# Designing a minibinder for a NUMOD4 domain-containing protein

The target is a bacterial NUMOD4 domain-containing protein.

Target sequence: MEEIFKNIHGYEGLYQVSNFGRVKSCERFVYKGIRGQTQLLQDKILKQSKQKTGYLSVVLYNLGKKQTHFIHRLVAIAFIPNPENLPEVNHKDENKCNNFVDNLDWITSKNNCNFGTRNERIASKVNTKHIFQYELNGKFVKGWESAIQIQRELGFSRQNILCNANGKTKKAYNYIWKYTEFKPETAQISTQI

Starting binder sequence: MDDDDPVIIELRSIDDRYIVYSAFGDDDGWFIPDIPDRATALEILAEMIRRAREELRRRRRRR

Predicted starting complex, target first:
């Protein structure tokens, strides 16, 4: 996999982010102050800071105004489509320092999914149950041996799949996921928001 | 005490185009988008620097 840099939204011409989780300051001319000189800023990979939460961050500047950004979010926004407008970014290997794009996925809020609780750890066999995939109109797509298989083959987060299969969410990745075969009387809207 | 906010003028390259931005502290300055080549962008940068210096002189007189 080759490293690719893309513009960071709101920082076009200033900073780019790579699929490896590196942030680059772009070459540009800058003039500051009344009697300043024009300075050529060269391409430069930014040093990353580790926040108390364990997430990696950078400080970005636009016309002298600074703002801290989490790198996993910069990578996901730039490289991973988010048609469901999910609020958070997950590290698939649970390593907050691994911001390679293939380790990231958009997920629901922690507060909207009880499956990722202590009960998930106790019910470890839930990850090995068969799961049935349906289109949003109810058309059957495929049966899967496990959520682990789905994540391995499609790159979808196990957590999002299992939340949908447990009825905590209405859909995941534009599909409906179920532990049982689809039936008209079981096609219901989740009672939780 | 200085009456003027810091001025920042940047010539940025976006894809195959150029942009000149300026800012006067918290105020927006001049913005020239979609410049087709580097030579033209550098000429615009020089003119924007000249205009920024003139604007800062005006702000000092208004205090």

All structures and outcomes here are computed, and none has been tested in the laboratory.

## The helix end and the first strand

Problem: The reference is the best design so far, initially the starting binder. Its Arg60, late in the helix, rests against target Ile34. What happens to predicted binding with R60A?

Solution: It is roughly unchanged, so the reference stays. Ala60 has no lasting target contact, and binder Leu42 and Arg53 lose their links to target Phe29 and Tyr31. The long arginine appears dispensable.

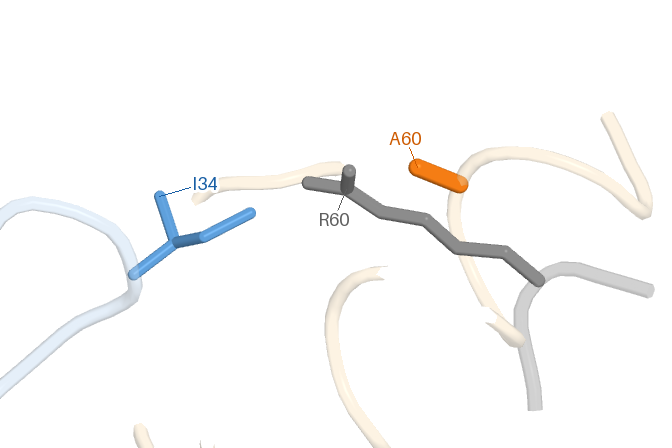
R60A beside target Ile34, with the old side chain gray, the new one orange and target residues blue. The close-ups each come from a single predicted structure, whose polar contacts are dashed; the text follows the consensus of the predictions, so the two can differ.

Problem: Binder Glu10, in the first strand, touches target Val30 and Leu63, while Leu56, in the helix, meets target Ile34. Predict the effect of E10D/L56R on complex formation.

Solution: It is predicted to be strongly disfavoured, and the pair is dropped. The model cannot place the binder reliably. Shortening the acid or putting a charge against isoleucine could each be responsible.

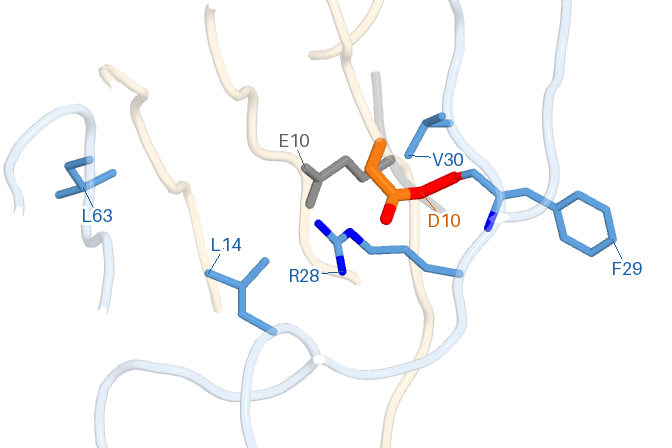
E10D with target Arg28, Val30 and Leu63.

Problem: Binder Arg12, in the first strand, lies against target Gly13 and Leu14 and hydrogen-bonds to target Asn62. Is it true that R12Q would leave predicted binding unaffected?

Solution: No, it falls sharply, so Arg12 stays. No dependable arrangement emerges. Glutamine can form hydrogen bonds but is shorter and neutral, suggesting that this site needs arginine's reach or its charged tip.

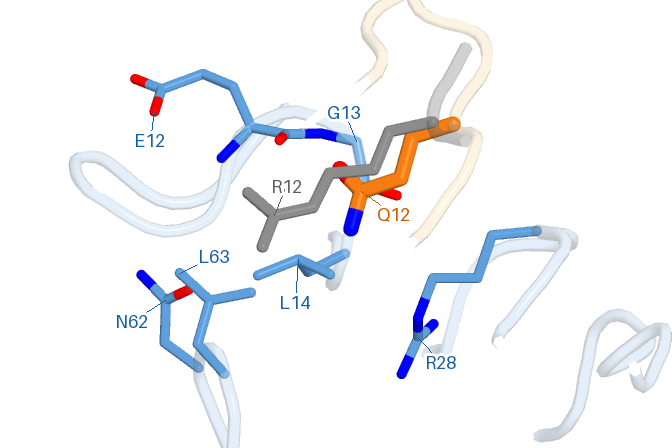
R12Q, laid onto the earlier design's pose, with target Gly13, Leu14 and Asn62.

Problem: Binder Ile9 touches target Tyr31 and pairs with its backbone. Glu10 meets target Val30 and Leu63, Leu42 target Phe29, and Leu56 target Ile34. How does predicted binding respond to I9E/E10I/L42F/L56H?

Solution: It becomes much weaker, and the set is discarded. The binder's position is uncertain. Moving the acid one place along a strand points it toward the opposite face, which may hurt, but no substitution is isolated.

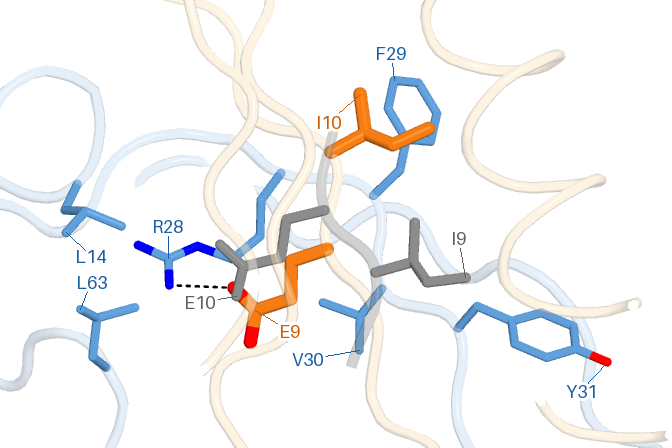
E10I and I9E with target Arg28, Val30, Tyr31 and Leu63.

Problem: Binder Ile8, in the first strand, contacts target Lys32 and Leu63. Glu10 touches target Val30 and Leu63, and Arg60 target Ile34. Predict how I8T/E10D/R60V affects complex formation.

Solution: It is predicted to be heavily disfavoured, so the reference stands. No trustworthy complex appears. Since position 60 tolerates alanine, suspicion falls on the more polar Thr8 or the shorter Asp10.

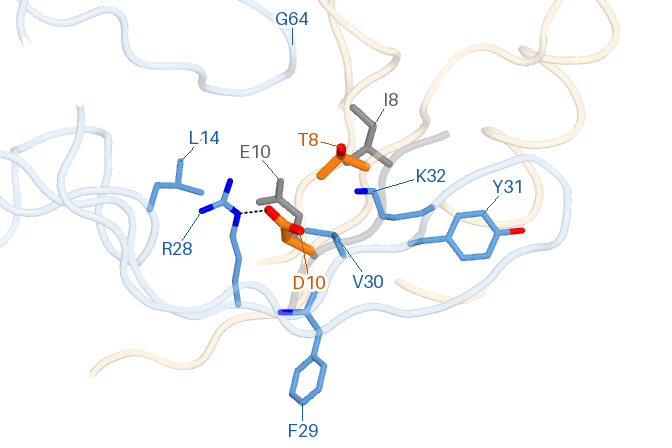
E10D and I8T with target Arg28, Val30 and Lys32.

## Around the target's Phe29–Tyr31 strand

Problem: Binder Leu42, in the helix, sits against target Phe29. Would L42M leave predicted binding unaffected?

Solution: No, it rises, and this design becomes the reference. Met42 still meets target Phe29, while binder Ile8 loses target Lys32 and Arg53 loses its hydrogen bond to target Tyr31. Flexible, nonpolar methionine suits an aromatic neighbour, but the contacts do not explain the gain.

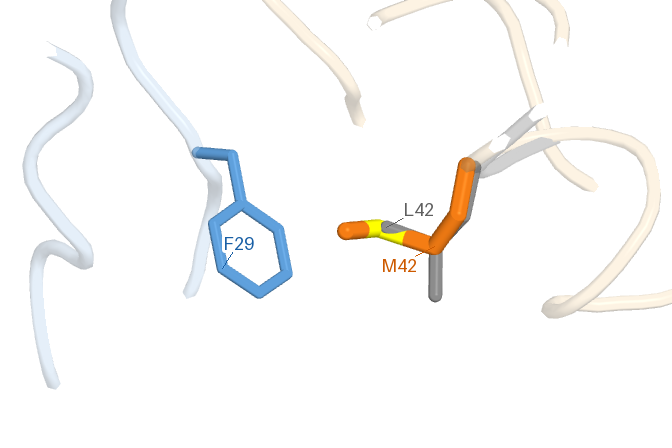
L42M beside target Phe29.

Problem: Binder Glu10 still lies against target Val30 and Leu63. What happens to predicted binding with E10K alone?

Solution: It weakens greatly, so Glu10 is kept. The model finds no convincing placement. Target Arg28 is nearby, and reversing the charge plausibly turns attraction into repulsion. The earlier designs with Asp10 hint that length matters too, although both carry other substitutions.

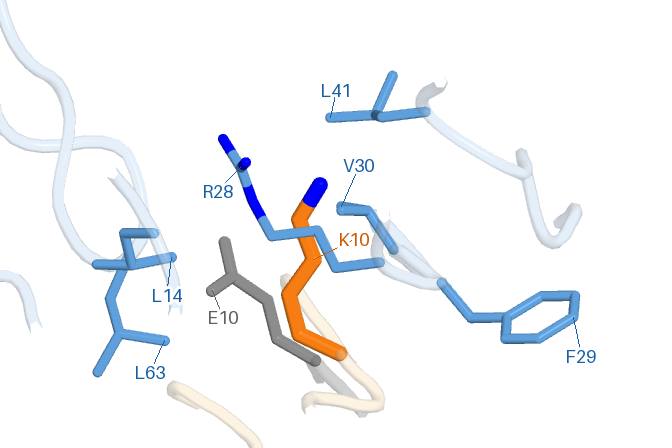
E10K, laid onto the earlier design's pose, with target Arg28, Val30 and Leu63.

Problem: Binder Ile9 and the helix residue Ile49 both touch target Tyr31, while Glu10 meets target Val30 and Leu63. Predict the effect of I9Q/E10V/I49A on complex formation.

Solution: It is predicted to be strongly disfavoured, and none is retained. The arrangement is again unreliable. Losing the acid could suffice, though stripping nonpolar surface from around the tyrosine may contribute.

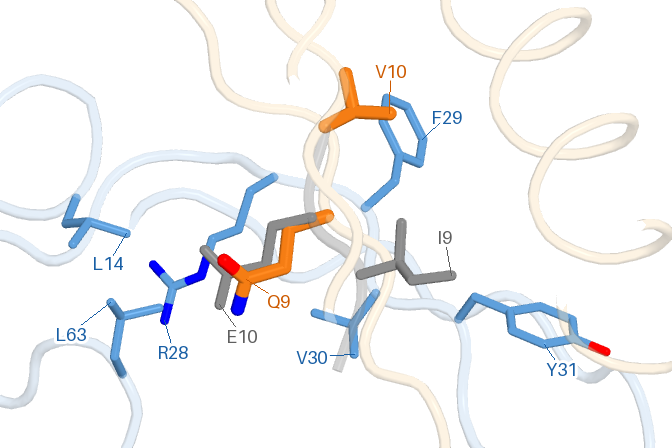
E10V and I9Q with target Arg28, Val30 and Tyr31.

Problem: In the reference, binder Ile8 touches target Leu63. Is it true that I8L would leave predicted binding unaffected?

Solution: Yes, essentially, and Ile8 stays. Leu8 meets target Lys32 instead, and binder Ala23 also loses target Leu63. A nonpolar side chain of equal size seems to trade one contact for another.

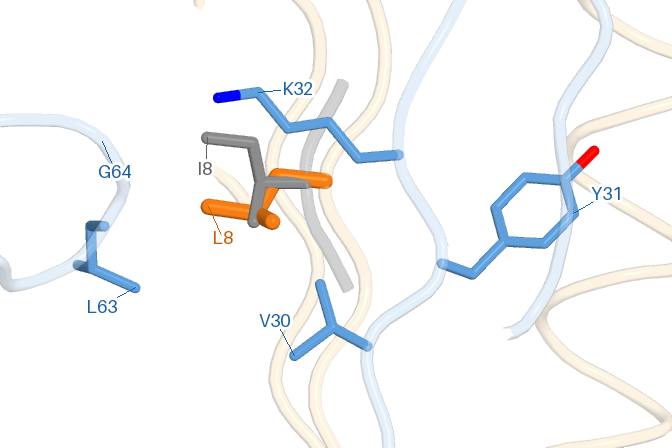
I8L with target Lys32 and Leu63.

Problem: Binder Met1, in the opening loop, touches target Tyr61. Leu11, in the first strand, covers target Phe29 and hydrogen-bonds to its backbone. What does M1V/L11A do to predicted binding?

Solution: It gets weaker, and the pair is set aside. Val1 has no stable contact, and Ala11 keeps only the backbone bond. Binder Leu45 loses target Phe29 and Ala23 loses target Leu63, although Arg53 regains its bond to target Tyr31. Uncovering the phenylalanine is a likely cost, but M1V may share responsibility.

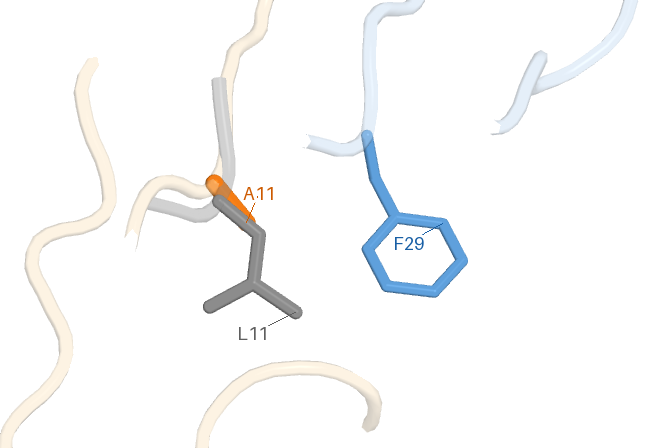
L11A beside target Phe29.

Problem: Binder Pro6, in the opening loop, touches target Ile34. Glu10 meets target Val30 and Leu63, Arg12 engages target Gly13, Leu14 and Asn62, and Tyr21, in the second strand, meets target Leu63. Predict how P6R/E10W/R12K/Y21F affects complex formation.

Solution: It is predicted to be heavily disfavoured, so the reference holds. The binder has no clear placement. Two positions already sensitive to single substitutions change together, so we cannot tell whether lysine alone could replace Arg12.

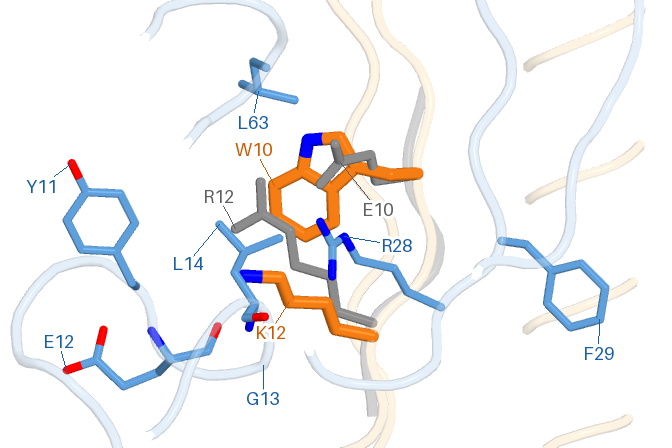
R12K and E10W, laid onto the earlier design's pose, with target Gly13, Leu14, Arg28 and Leu63.

Problem: Binder Leu45, in the helix, rests on target Phe29. Would L45F leave predicted binding unaffected?

Solution: No, it increases, giving a new reference. Phe45 keeps target Phe29 and also reaches target Tyr31 and Thr38. The broader ring probably fills space between the two target aromatics that leucine cannot span.

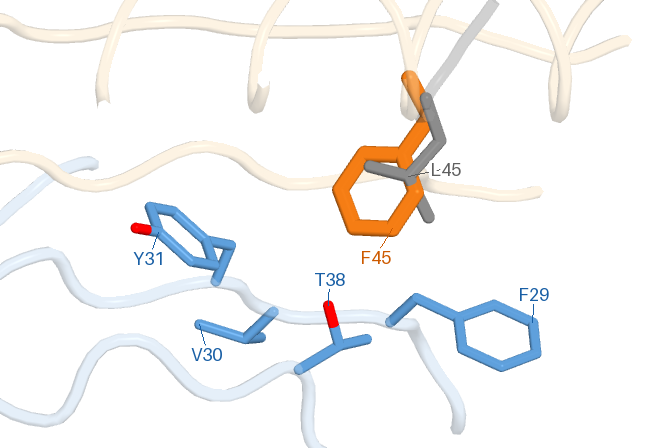
L45F with target Phe29, Val30, Tyr31 and Thr38.

## Beside the target's Gly33–Ile34 loop

Problem: Binder Val7, just before the first strand, forms a backbone hydrogen bond with target Gly33. Binder Ser13 grazes target Gly13, and binder Ile32, in the third strand, has no persistent target contact. What happens to predicted binding with V7L/S13R/I32V?

Solution: It improves, and all three enter the reference. Leu7 keeps the bond and adds packing against target Tyr31 and Gly33, while Arg13 and Val32 add no contacts. Binder Leu56 gains target Ile34, Ile9 stops packing against target Tyr31, and Ile14 loses target Gly13. Leucine's longer reach is a plausible cause, but is not tested alone.

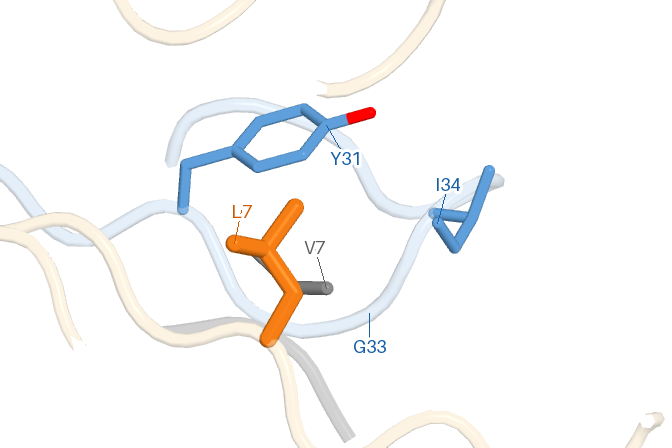
V7L with target Tyr31, Gly33 and Ile34.

Problem: Binder Arg57, late in the helix, makes no consistent target contact. Predict the effect of R57L on complex formation.

Solution: It is predicted to be about the same, so Arg57 remains. Leu57 does reach target Ile34, a reasonable nonpolar pairing, but an extra contact at this edge apparently adds little.

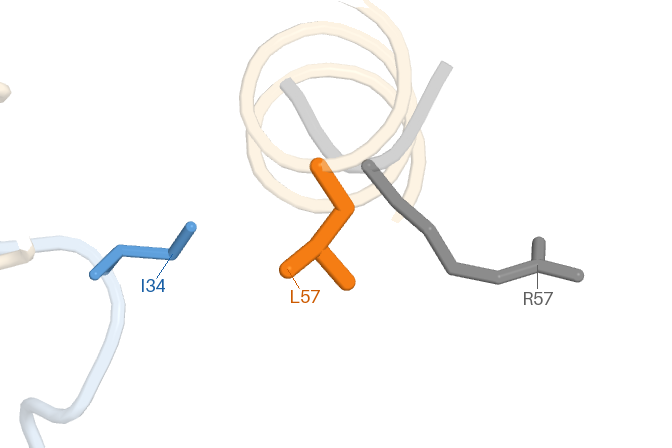
R57L beside target Ile34.

Problem: Binder Pro6 now has no lasting target contact, and Ile8 touches target Leu63. Is it true that P6A/I8L would leave predicted binding unaffected?

Solution: Yes, essentially, and neither is adopted. Ala6 stays free, while Leu8 touches target Lys32 and Leu63. Binder Asp4 and Arg53 both gain target Ile34, Asp4 with a backbone hydrogen bond too. Removing proline may let the loop rearrange without net benefit.

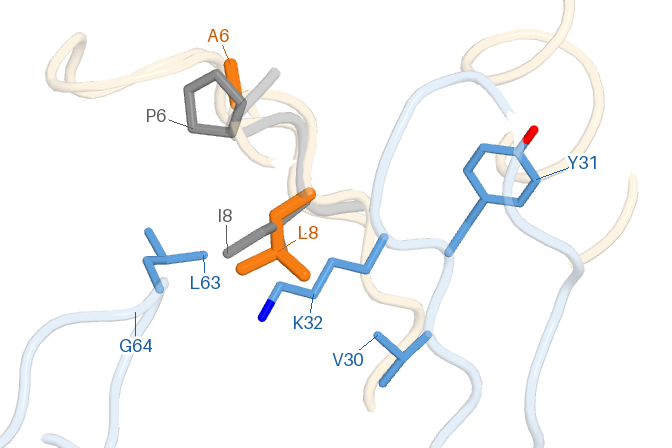
I8L and P6A with target Tyr31, Lys32 and Leu63.

## Across the sheet and helix

Problem: Binder Gly29, in the third strand, has no regular target contact, and Met42 lies against target Phe29. How does predicted binding respond to G29V/M42L?

Solution: It improves, and this design becomes the reference. Binder Val29 brushes target Leu63, and Leu42 retains target Phe29. Valine favours strands far more than glycine and may steady the sheet. Since methionine earlier outperforms leucine at 42, G29V is the likelier contributor, though it is not isolated.

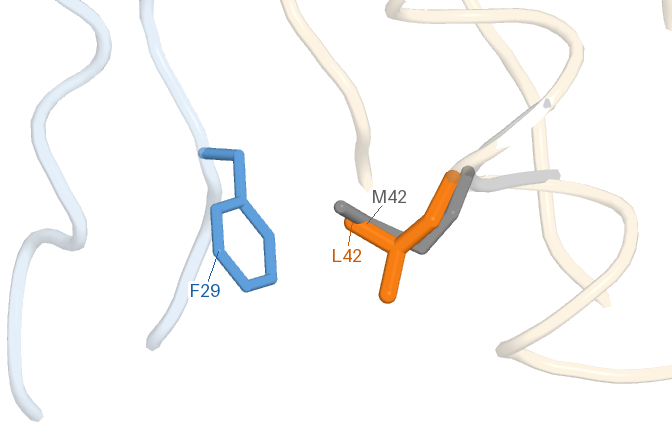
M42L beside target Phe29.

Problem: Binder Asp2, in the opening loop, has no stable target contact, and Ile9 now holds target Tyr31 only through the backbone. Predict how D2S/I9V affects complex formation.

Solution: It is predicted to be largely unaffected, and the reference is unchanged. Ser2 remains free and Val9 keeps the backbone bond, probably because valine suits a strand as well as isoleucine does.

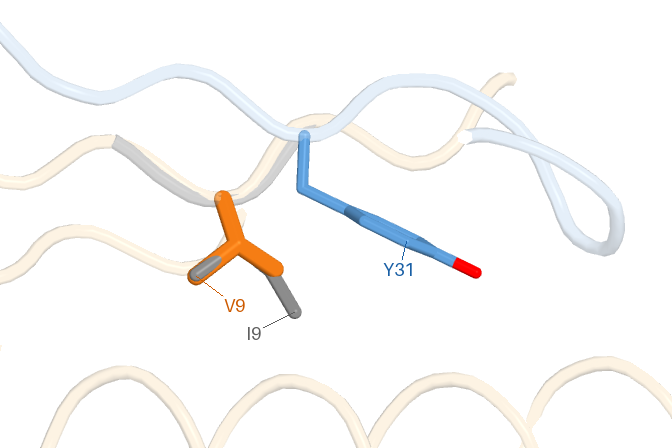
I9V beside target Tyr31.

Problem: Binder Ile9 pairs with the backbone of target Tyr31. In the helix, Ile44 and Arg51 lack persistent target contacts, and Leu56 touches target Ile34. Would I9V/I44T/R51L/L56V leave predicted binding unaffected?

Solution: No, it rises, and all four are kept. Val9 and Val56 preserve their contacts, and Thr44 and Leu51 make none. Binder Arg53 now packs against target Tyr31, and Arg57 against target Ile34. Binder Leu7 loses target Tyr31, and Asp26 loses its packing and salt bridge with target Lys65. The helix may settle differently, but no single substitution can be credited.

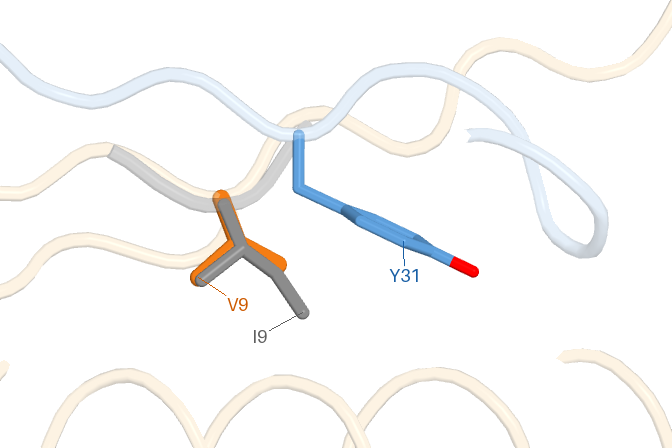
I9V next to target Tyr31.

## What this target wants from a binder

That last design is the best overall, with a confidently modelled interface and far better predicted binding than the start. It carries V7L/I9V/S13R/G29V/I32V/I44T/L45F/R51L/L56V, with position 42 back at leucine.

Final binder sequence: MDDDDPLIVELRRIDDRYIVYSAFGDDDVWFVPDIPDRATALETFAEMIRLAREEVRRRRRRR

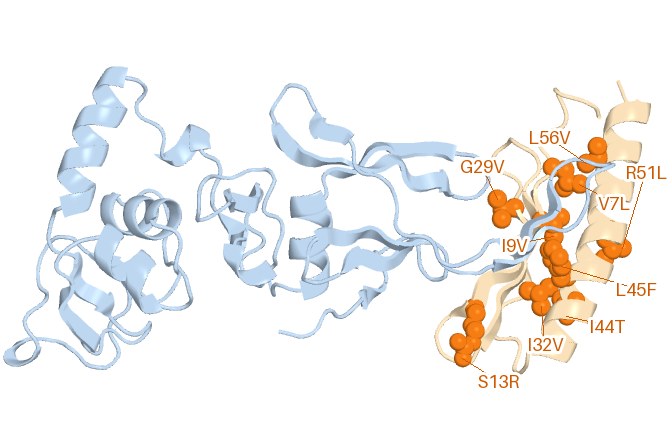
The final complex, with the target pale blue, the binder pale orange and side chains that differ from the start as orange spheres.

The predictions favour a binder strand paired with the target's backbone, joining binder positions 7, 9 and 11 to target Gly33, Tyr31 and Phe29. Leucine serves at 7 and 11, and either isoleucine or valine at 9.

They also favour keeping binder Glu10, which in the final model forms a salt bridge with target Arg28, and Arg12, which hydrogen-bonds to target Asn62. Every design that replaces either fares far worse in the predictions, although only E10K and R12Q are tested alone.

Target Phe29 and Tyr31 appear to want nonpolar cover from the helix: leucine or methionine at binder position 42, phenylalanine at 45 and isoleucine at 49. Binder Ile8, Tyr21, Ala23 and Val29 gather around target Leu63. Near target Ile34, binder Asp5 and Arg53 supply hydrogen bonds, and Val56 and Arg57 supply packing, though positions 57 and 60 tolerate the single substitutions tried.

The predictions argue against replacing Glu10 or Arg12 and, less certainly, against shrinking Leu11 or making positions 8 and 9 polar. Added contacts at the edge of the interface do not reliably improve predicted binding.